How does a small helical protein hold on to a surface where acidic and basic side chains sit among hydrophobic ones? Covering a nonpolar patch sheds water favourably, but any charge or backbone group covered along with it needs a new partner. That is the problem posed by this site on a YbhB/YbcL family Raf kinase inhibitor-like protein from Rhodospirillales.

The target sequence: MMIVTSSAIKNGYFDDKYGKRGNDTEKKVPLLSFPFEIAEEPEGTVSYAWILEDEDAVPVAGFSWIHWMAANVRKKFIPEDFSRQNKDAIQGENSWGLIGYGGMTPPNTTHRYDLHVYALDTTLELQQGFSIEDLYRAMGEHILDSFTLSGKYTC

The starting binder, 68 residues long: DEQEEEDYRAFISKIRKLKMKLVNAEGDEKKKEEILQQAEEEMKEYLKKHPELTRVVENVKNELLSFA

Structure prediction before any mutation:
Amino acid sequence: MMIVTSSAIKNGYFDDKYGKRGNDTEKKVPLLSFPFEIAEEPEGTVSYAWILEDEDAVPVAGFSWIHWMAANVRKKFIPEDFSRQNKDAIQGENSWGLIGYGGMTPPNTTHRYDLHVYALDTTLELQQGFSIEDLYRAMGEHILDSFTLSGKYTC
Amino acid sequence: DEQEEEDYRAFISKIRKLKMKLVNAEGDEKKKEEILQQAEEEMKEYLKKHPELTRVVENVKNELLSFA
Repeated sequence: MMIVTSSAIKNGYFDDKYGKRGNDTEKKVPLLSFPFEIAEEPEGTVSYAWILEDEDAVPVAGFSWIHWMAANVRKKFIPEDFSRQNKDAIQGENSWGLIGYGGMTPPNTTHRYDLHVYALDTTLELQQGFSIEDLYRAMGEHILDSFTLSGKYTC
Repeated sequence: DEQEEEDYRAFISKIRKLKMKLVNAEGDEKKKEEILQQAEEEMKEYLKKHPELTRVVENVKNELLSFA
């Protein structure tokens, strides 16, 4: 069964550098994406996609906050800053309206952030800036396995 | 508390899976209705455990419906 791990998470918390206390921000949006790696993917896996979201935003913002979406990734080792440094991935529009990663910025309390990773039997027909609906629709029947990596970030 | 957080995580995980199914039911209104019925049952069960969290459930429901 597929597993996902990250050196950015220690004792259940993301390193400060990948969120609002990091030094790599633009217009108050943290831009440095965290590294992670995928292992034990099912036979037939062609590509990976993922959604990083904060479902603790519902009580505050009225909806889940989308921090990062990517698709058509063929690597299992995702380096730090992949969002800006990748050459071949297609990335979605996050809830700030930017394409790519926007880091953890909990406004009130410690929030939990979930990276939902999907192993797919195909690449997907998506354009840069795709929506979460576009991703769900494109993945459809192609999902072979999934794993959720979770970490907290303090306010 | 820890139980409240665990209950919320289980609830929202189920709703997220239904959200994906709802998007993939595009053009099948009968299937969408079945999915929304399942979501309603999950919301009712969550509210039985946490009757004070009506606004949270309303926010979750409204977001889910935006995918219908």

All structures here are computed, so every effect on binding is a prediction rather than a measurement. Each step edits the best design so far, called the reference, beginning with this one.

## Step 1: position 67

Is the binder predicted to bind the target better with F67I? No, far worse. The binder's F67, in helix 3, rests against the target's I132 and E133, whereas isoleucine only grazes E133. The binder's K19 also loses contact with the target's Y136. A flat aromatic ring probably covers this surface in a way that a shorter, branched side chain cannot. F67 stays.

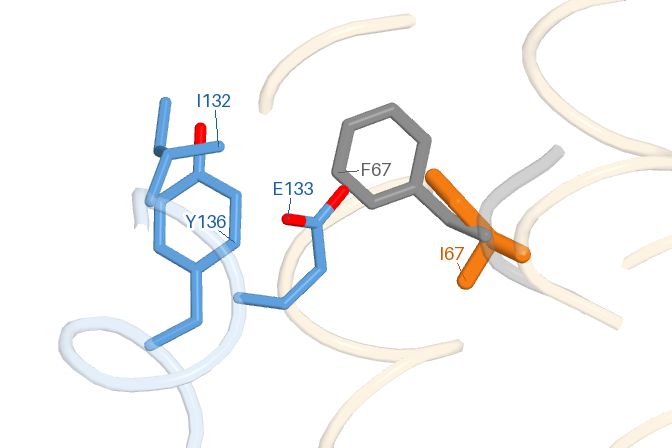
F67I near the target's I132, E133 and Y136, with the old side chain gray, the new one orange and target residues blue. The close-ups each come from a single predicted structure, whose polar contacts are dashed; the text follows the consensus of the predictions, so the two can differ.

## Step 2: positions 5, 9 and 12

Does E5W/R9W/I12R, all in helix 1, favour binding or disfavour it? In the model it strongly disfavours it, and is dropped. The binder's W5 reaches the target's D56, R12 adds a salt bridge to the target's E55, and W9 spreads over the target's E55, D56, R112 and D114. But the salt bridge from the binder's R9 to the target's D56 is gone. Covering acidic groups with tryptophan may cost more than the contacts repay, though the three edits cannot be separated.

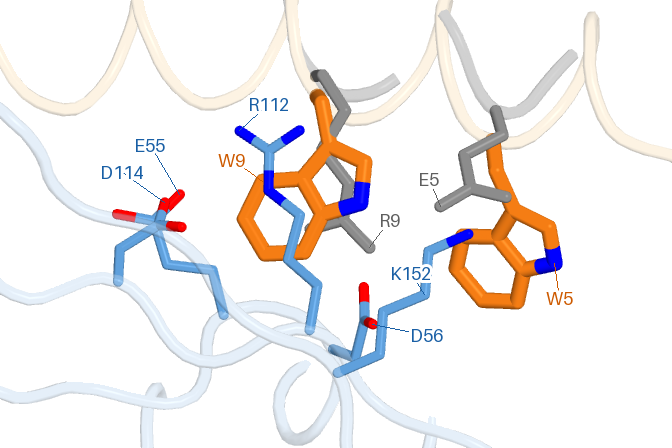
R9W and E5W with the target's E55, D56, R112, D114 and K152.

## Step 3: positions 9 and 20

Is it correct to say that the R9K/M20H variant outperforms the reference? No; it is predicted to underperform. Lysine keeps the binder's positive charge near the target's R112 but loses the bridge to its D56. Further along helix 1, histidine trades methionine's contact with the target's Y118 for M139, and hydrogen-bonds to the backbone of the target's Y136, while the binder's N24 loses its own bond there. A new bridge from the binder's E5 to the target's K152 does not rescue the variant, and neither edit is kept.

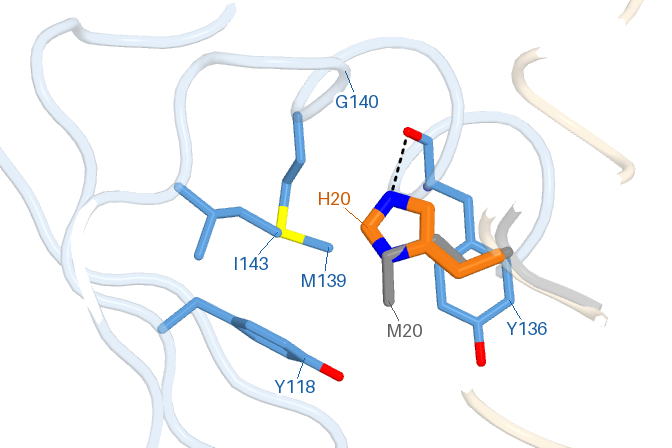
M20H with the target's Y118, Y136, M139, G140 and I143.

## Step 4: position 8

Does Y8W make the association less stable? No, the modelled association becomes more stable. The binder's Y8, in helix 1, hydrogen-bonds to the backbone of the target's E55. Tryptophan instead bonds to the target's D56 and lies against its P59. Indole offers both an NH donor and a broad face, which plausibly suits a spot with an acid near a proline ring. This variant becomes the reference.

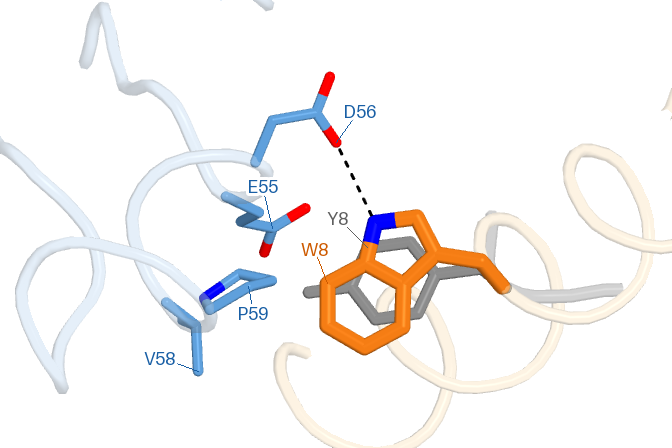
Y8W with the target's E55, D56, V58 and P59.

## Step 5: position 60

Should the binder bind better with V60N? No, the prediction is far worse, with no reliable placement on the target. The binder's V60, in helix 3, only brushes the target's V58, so direct contact hardly explains the loss. Perhaps valine supports the binder's own helix packing, which a polar amide would upset. V60 stays.

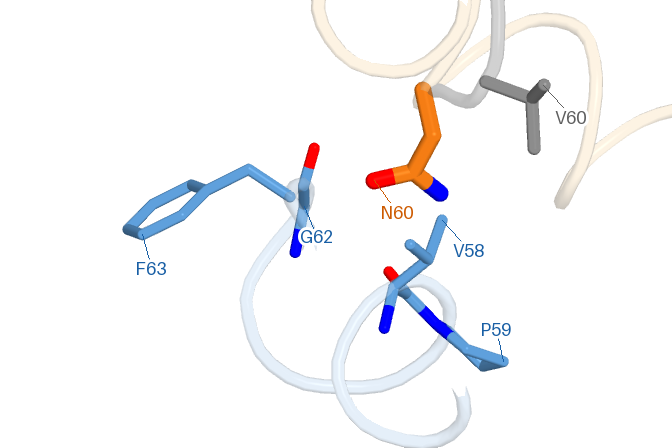
V60N laid onto the reference pose, with the target's V58, P59, G62 and F63.

## Step 6: positions 9, 56 and 60

Does R9Q/V56I/V60I favour binding or disfavour it? It heavily disfavours computed binding. In the binder's helix 3, I56 meets the target's P59 just as valine does, and I60 sits more fully against the target's V58. The binder's Q9 hydrogen-bonds to the target's R112, relieving a pairing of like charges, and the binder's E5 reaches the target's K152. Yet the bridge to the target's D56 disappears again. That loss is a suspect, though not an isolated one. The reference stands.

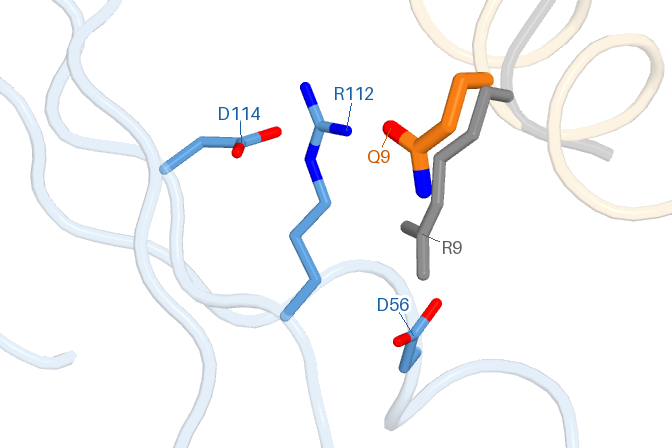
R9Q with the target's D56, R112 and D114.

## Step 7: positions 23 and 24

Can we say that V23F/N24S outperforms the reference? No; it is predicted to fall far short, and the model finds no convincing pose. Late in helix 1, the binder's V23 nestles against the target's Y136 and R137, while N24 now only skims those two and G140. Phenylalanine may be too bulky for the space and serine too short to help, but either could be responsible. Both are discarded.

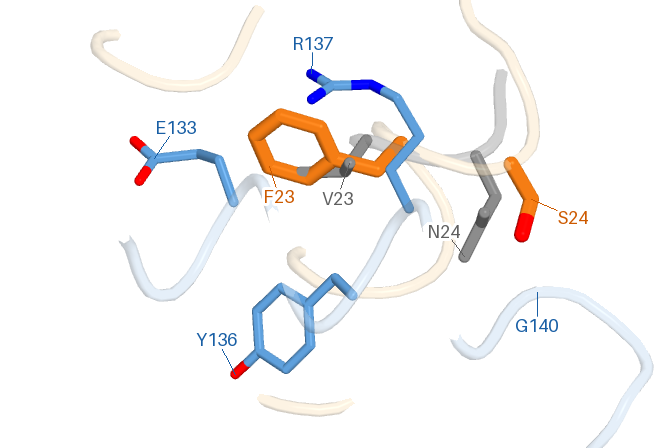
V23F/N24S laid onto the reference pose, with the target's E133, Y136, R137 and G140.

## Step 8: positions 23, 56 and 66

Does V23T/V56A/S66Q make the association less stable? Yes, much less stable in the prediction. The binder's T23 keeps valine's partners and adds the target's E133, and A56 still meets the target's P59. In helix 3, Q66 gives up serine's faint touch on the target's E133, while the binder's N59 gains a bond to the backbone of the target's P59. These changes do not explain so large a drop, though both valine replacements reduce nonpolar surface. Nothing carries forward.

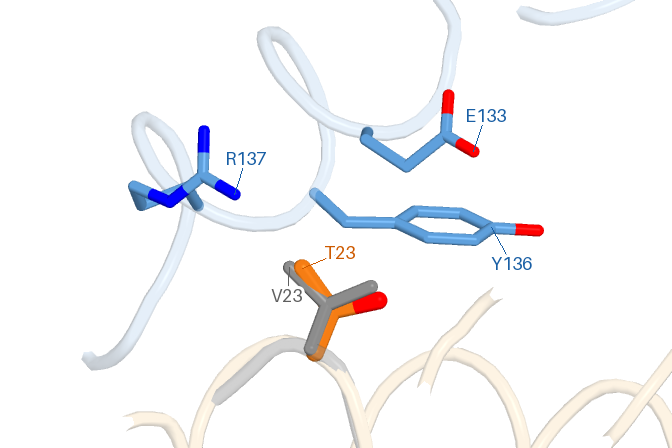
V23T with the target's E133, Y136 and R137.

## Step 9: positions 12 and 67

Does the binder bind better with I12L/F67Q? No, it is expected to bind far worse, and its placement becomes uncertain. In the reference, the binder's I12 leans on the target's E55, and F67 covers the target's I132, E133 and Y136. Removing that ring echoes step 1, although leucine's different branching may also contribute. The reference is unchanged.

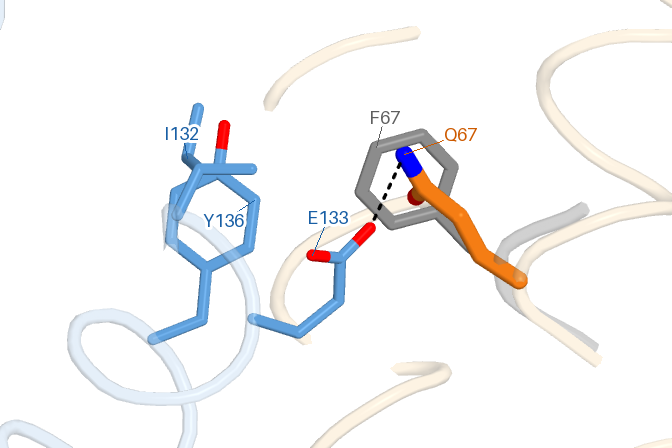
F67Q with the target's I132, E133 and Y136.

## Step 10: positions 8, 9 and 59

Does W8A/R9M/N59Q favour binding or disfavour it? The model disfavours it sharply and settles on no dependable pose. Alanine and methionine cannot reproduce the bonds from the binder's W8 and R9 to the target's D56. In helix 3, glutamine lengthens the binder's N59, which bonds to the backbone of the target's V58 and rests on its G62. With three attachments disturbed together, no single edit takes the blame, and none is kept.

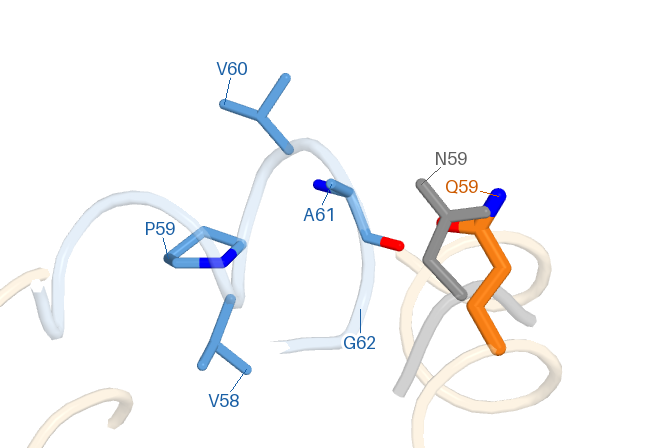
N59Q with the target's V58, P59, V60, A61 and G62.

## Step 11: positions 16, 56 and 66

Is it correct that R16Q/V56F/S66G outperforms the reference? No; predicted performance is far lower, without a trustworthy pose. The binder's R16, midway along helix 1, forms a salt bridge with the target's E55 and a hydrogen bond with its H116. Glutamine cannot supply the charge. Phenylalanine might also crowd the target's P59, and glycine might loosen the binder's helix 3. All three are set aside.

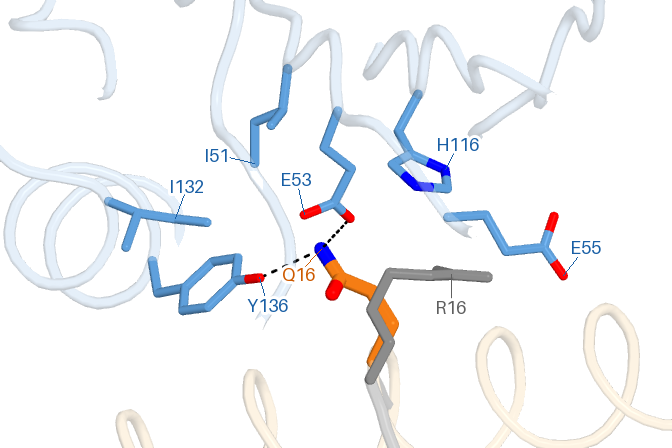
R16Q with the target's I51, E53, E55, H116, I132 and Y136.

## Step 12: positions 8 and 26

Does W8F/E26S make the association less stable? Yes, the computed association is far less stable. Lacking a donor, the binder's F8 makes no hydrogen bond to the target's D56 and only grazes that residue, E55 and P59. In the loop after helix 1, serine gives up the salt bridge from the binder's E26 to the target's R137. Two polar links vanish, and a bridge from the binder's E5 to the target's K152 apparently cannot compensate. W8 and E26 stay.

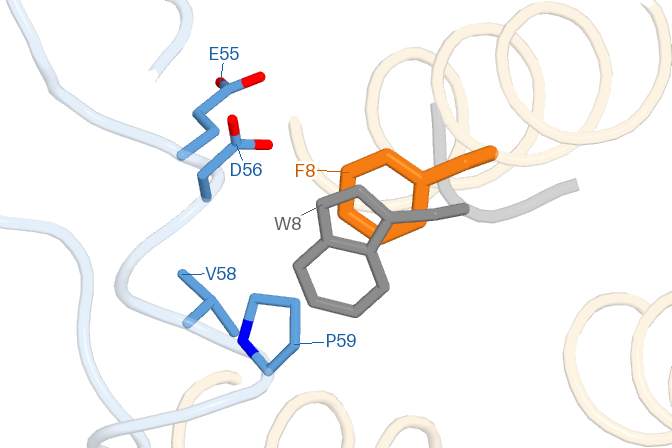
W8F with the target's E55, D56, V58 and P59.

## Step 13: positions 9 and 19

Is binding predicted to be better with R9N/K19D? No, far worse, and the model cannot place the binder with confidence. Asparagine lacks the reach and charge with which the binder's R9 bridges to the target's D56. The binder's K19, in helix 1, only brushes the target's S64 and Y136, but reversing its charge could matter near a site with several acids. We keep the reference.

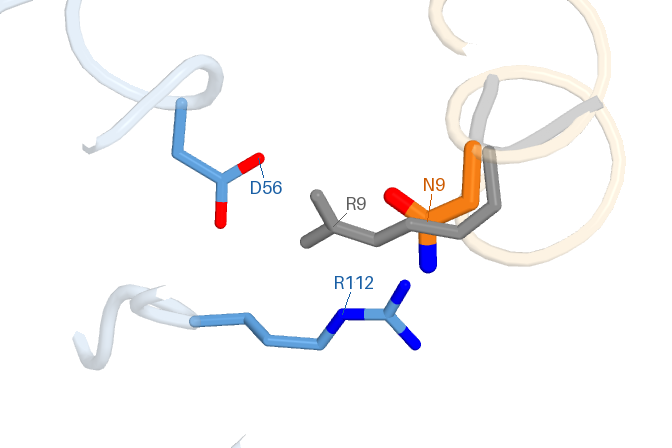
R9N laid onto the reference pose, with the target's D56 and R112.

## Step 14: positions 24 and 52

Does N24Q/E52G favour binding or disfavour it? It favours it, according to the model. Where the binder's N24 makes only glancing contact, glutamine hydrogen-bonds to the backbone of the target's Y136 and rests on its G140. One extra methylene seems to bring the amide within reach. The binder's loop position 52 has no lasting target contact before or after, although glycine could act indirectly. Both edits enter the new reference.

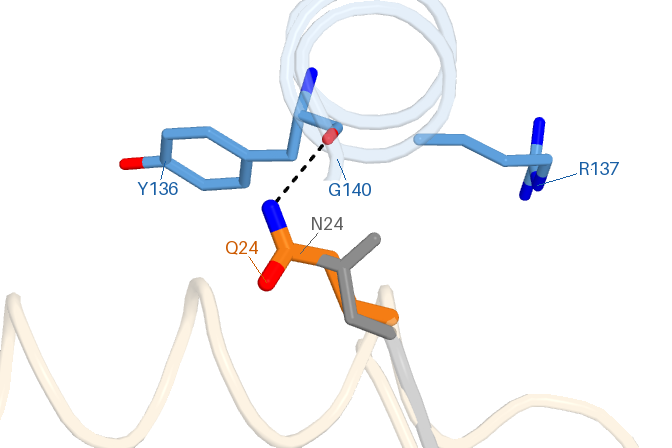
N24Q with the target's Y136, R137 and G140.

## Step 15: positions 10, 20 and 63

Is it correct to say that A10S/M20Y/E63D outperforms the reference? Correct; it is predicted to do so. The binder's Y20 keeps methionine's contact with the target's Y136, exchanges the target's Y118 for I143, and bonds to the backbone of its G140. Tyrosine's ring and hydroxyl appear to suit this partly polar patch. In helix 3, the binder's D63 preserves glutamate's contact with the target's F63 and bond to the backbone of its S64. S10, in helix 1, stays clear of the target.

Elsewhere, the binder's N59 gains contacts with the target's V58 and P59, and F67 with the target's Y136. The binder's R16 loses its hydrogen bond to the target's H116, and K19 its contact with the target's Y136. The credit belongs to the trio, which becomes the reference.

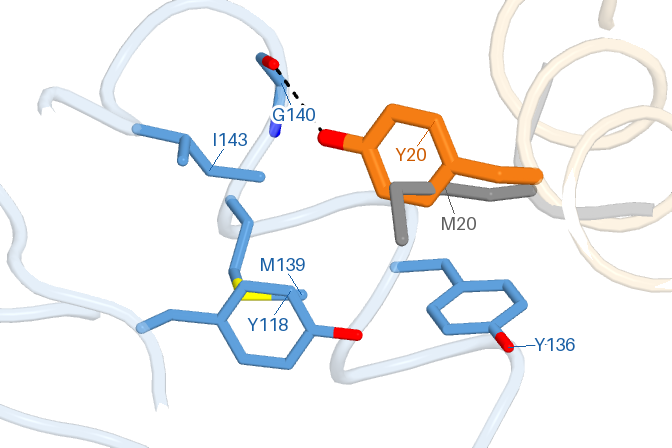
M20Y with the target's Y118, Y136, M139, G140 and I143.

## Step 16: position 67

Does F67W make the association less stable? Yes, it is predicted to be less stable. Tryptophan touches the same target residues, I132, E133 and Y136, but the binder's D63 loses its bond to the backbone of the target's S64. The larger ring may nudge helix 3 out of position while finding no new partner. F67 stays.

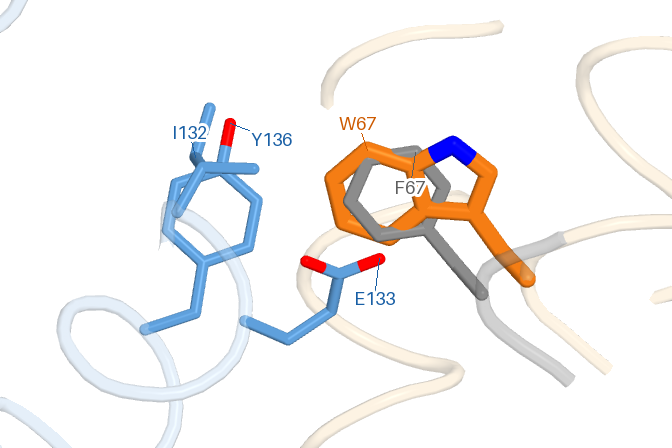
F67W with the target's I132, E133 and Y136.

## What the target asks of a binder

The best design carries Y8W/A10S/M20Y/N24Q/E52G/E63D. It is predicted to bind far better than the start, with a confidently modelled interface.

Its sequence: DEQEEEDWRSFISKIRKLKYKLVQAEGDEKKKEEILQQAEEEMKEYLKKHPGLTRVVENVKNDLLSFA

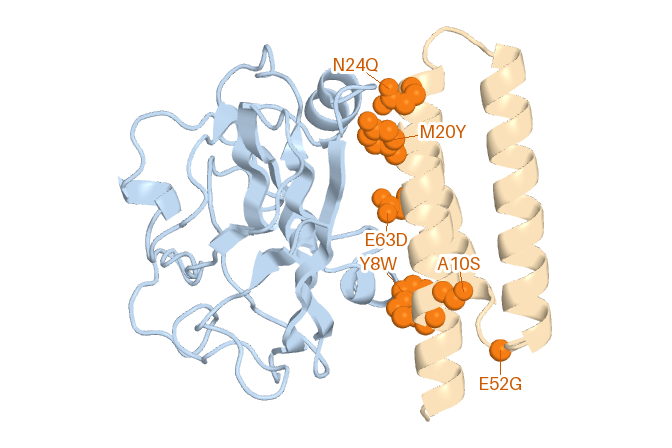
The whole final complex, with the target pale blue, the binder pale orange and side chains that differ from the start as orange spheres.

So what do the predictions favour? At the target's acidic E55 and D56, they favour a binder with tryptophan at 8, nonpolar I12, and arginines at 9 and 16. Every variant that replaces R9 fares worse, though always alongside other edits. Around the target's Y136, R137 and G140, they favour tyrosine at 20 and glutamine at 24 to bond with the backbone, compact valine at 23, and glutamate at 26 for a salt bridge.

On the binder's helix 3, they favour valines at 56 and 60 against the target's P59 and V58, short polar N59 and D63 to bond with the target's backbone, and phenylalanine at 67 over the target's I132, E133 and Y136.

Single edits give the clearest warnings: avoid asparagine at the binder's position 60, and either isoleucine or tryptophan at 67. Combined edits suggest keeping the salt bridges and leaving the size and nonpolar character of V23 alone. Added bulk is no guarantee of better predicted binding; the modelled gains come with side chains that both fit the surface and find a hydrogen-bond partner there.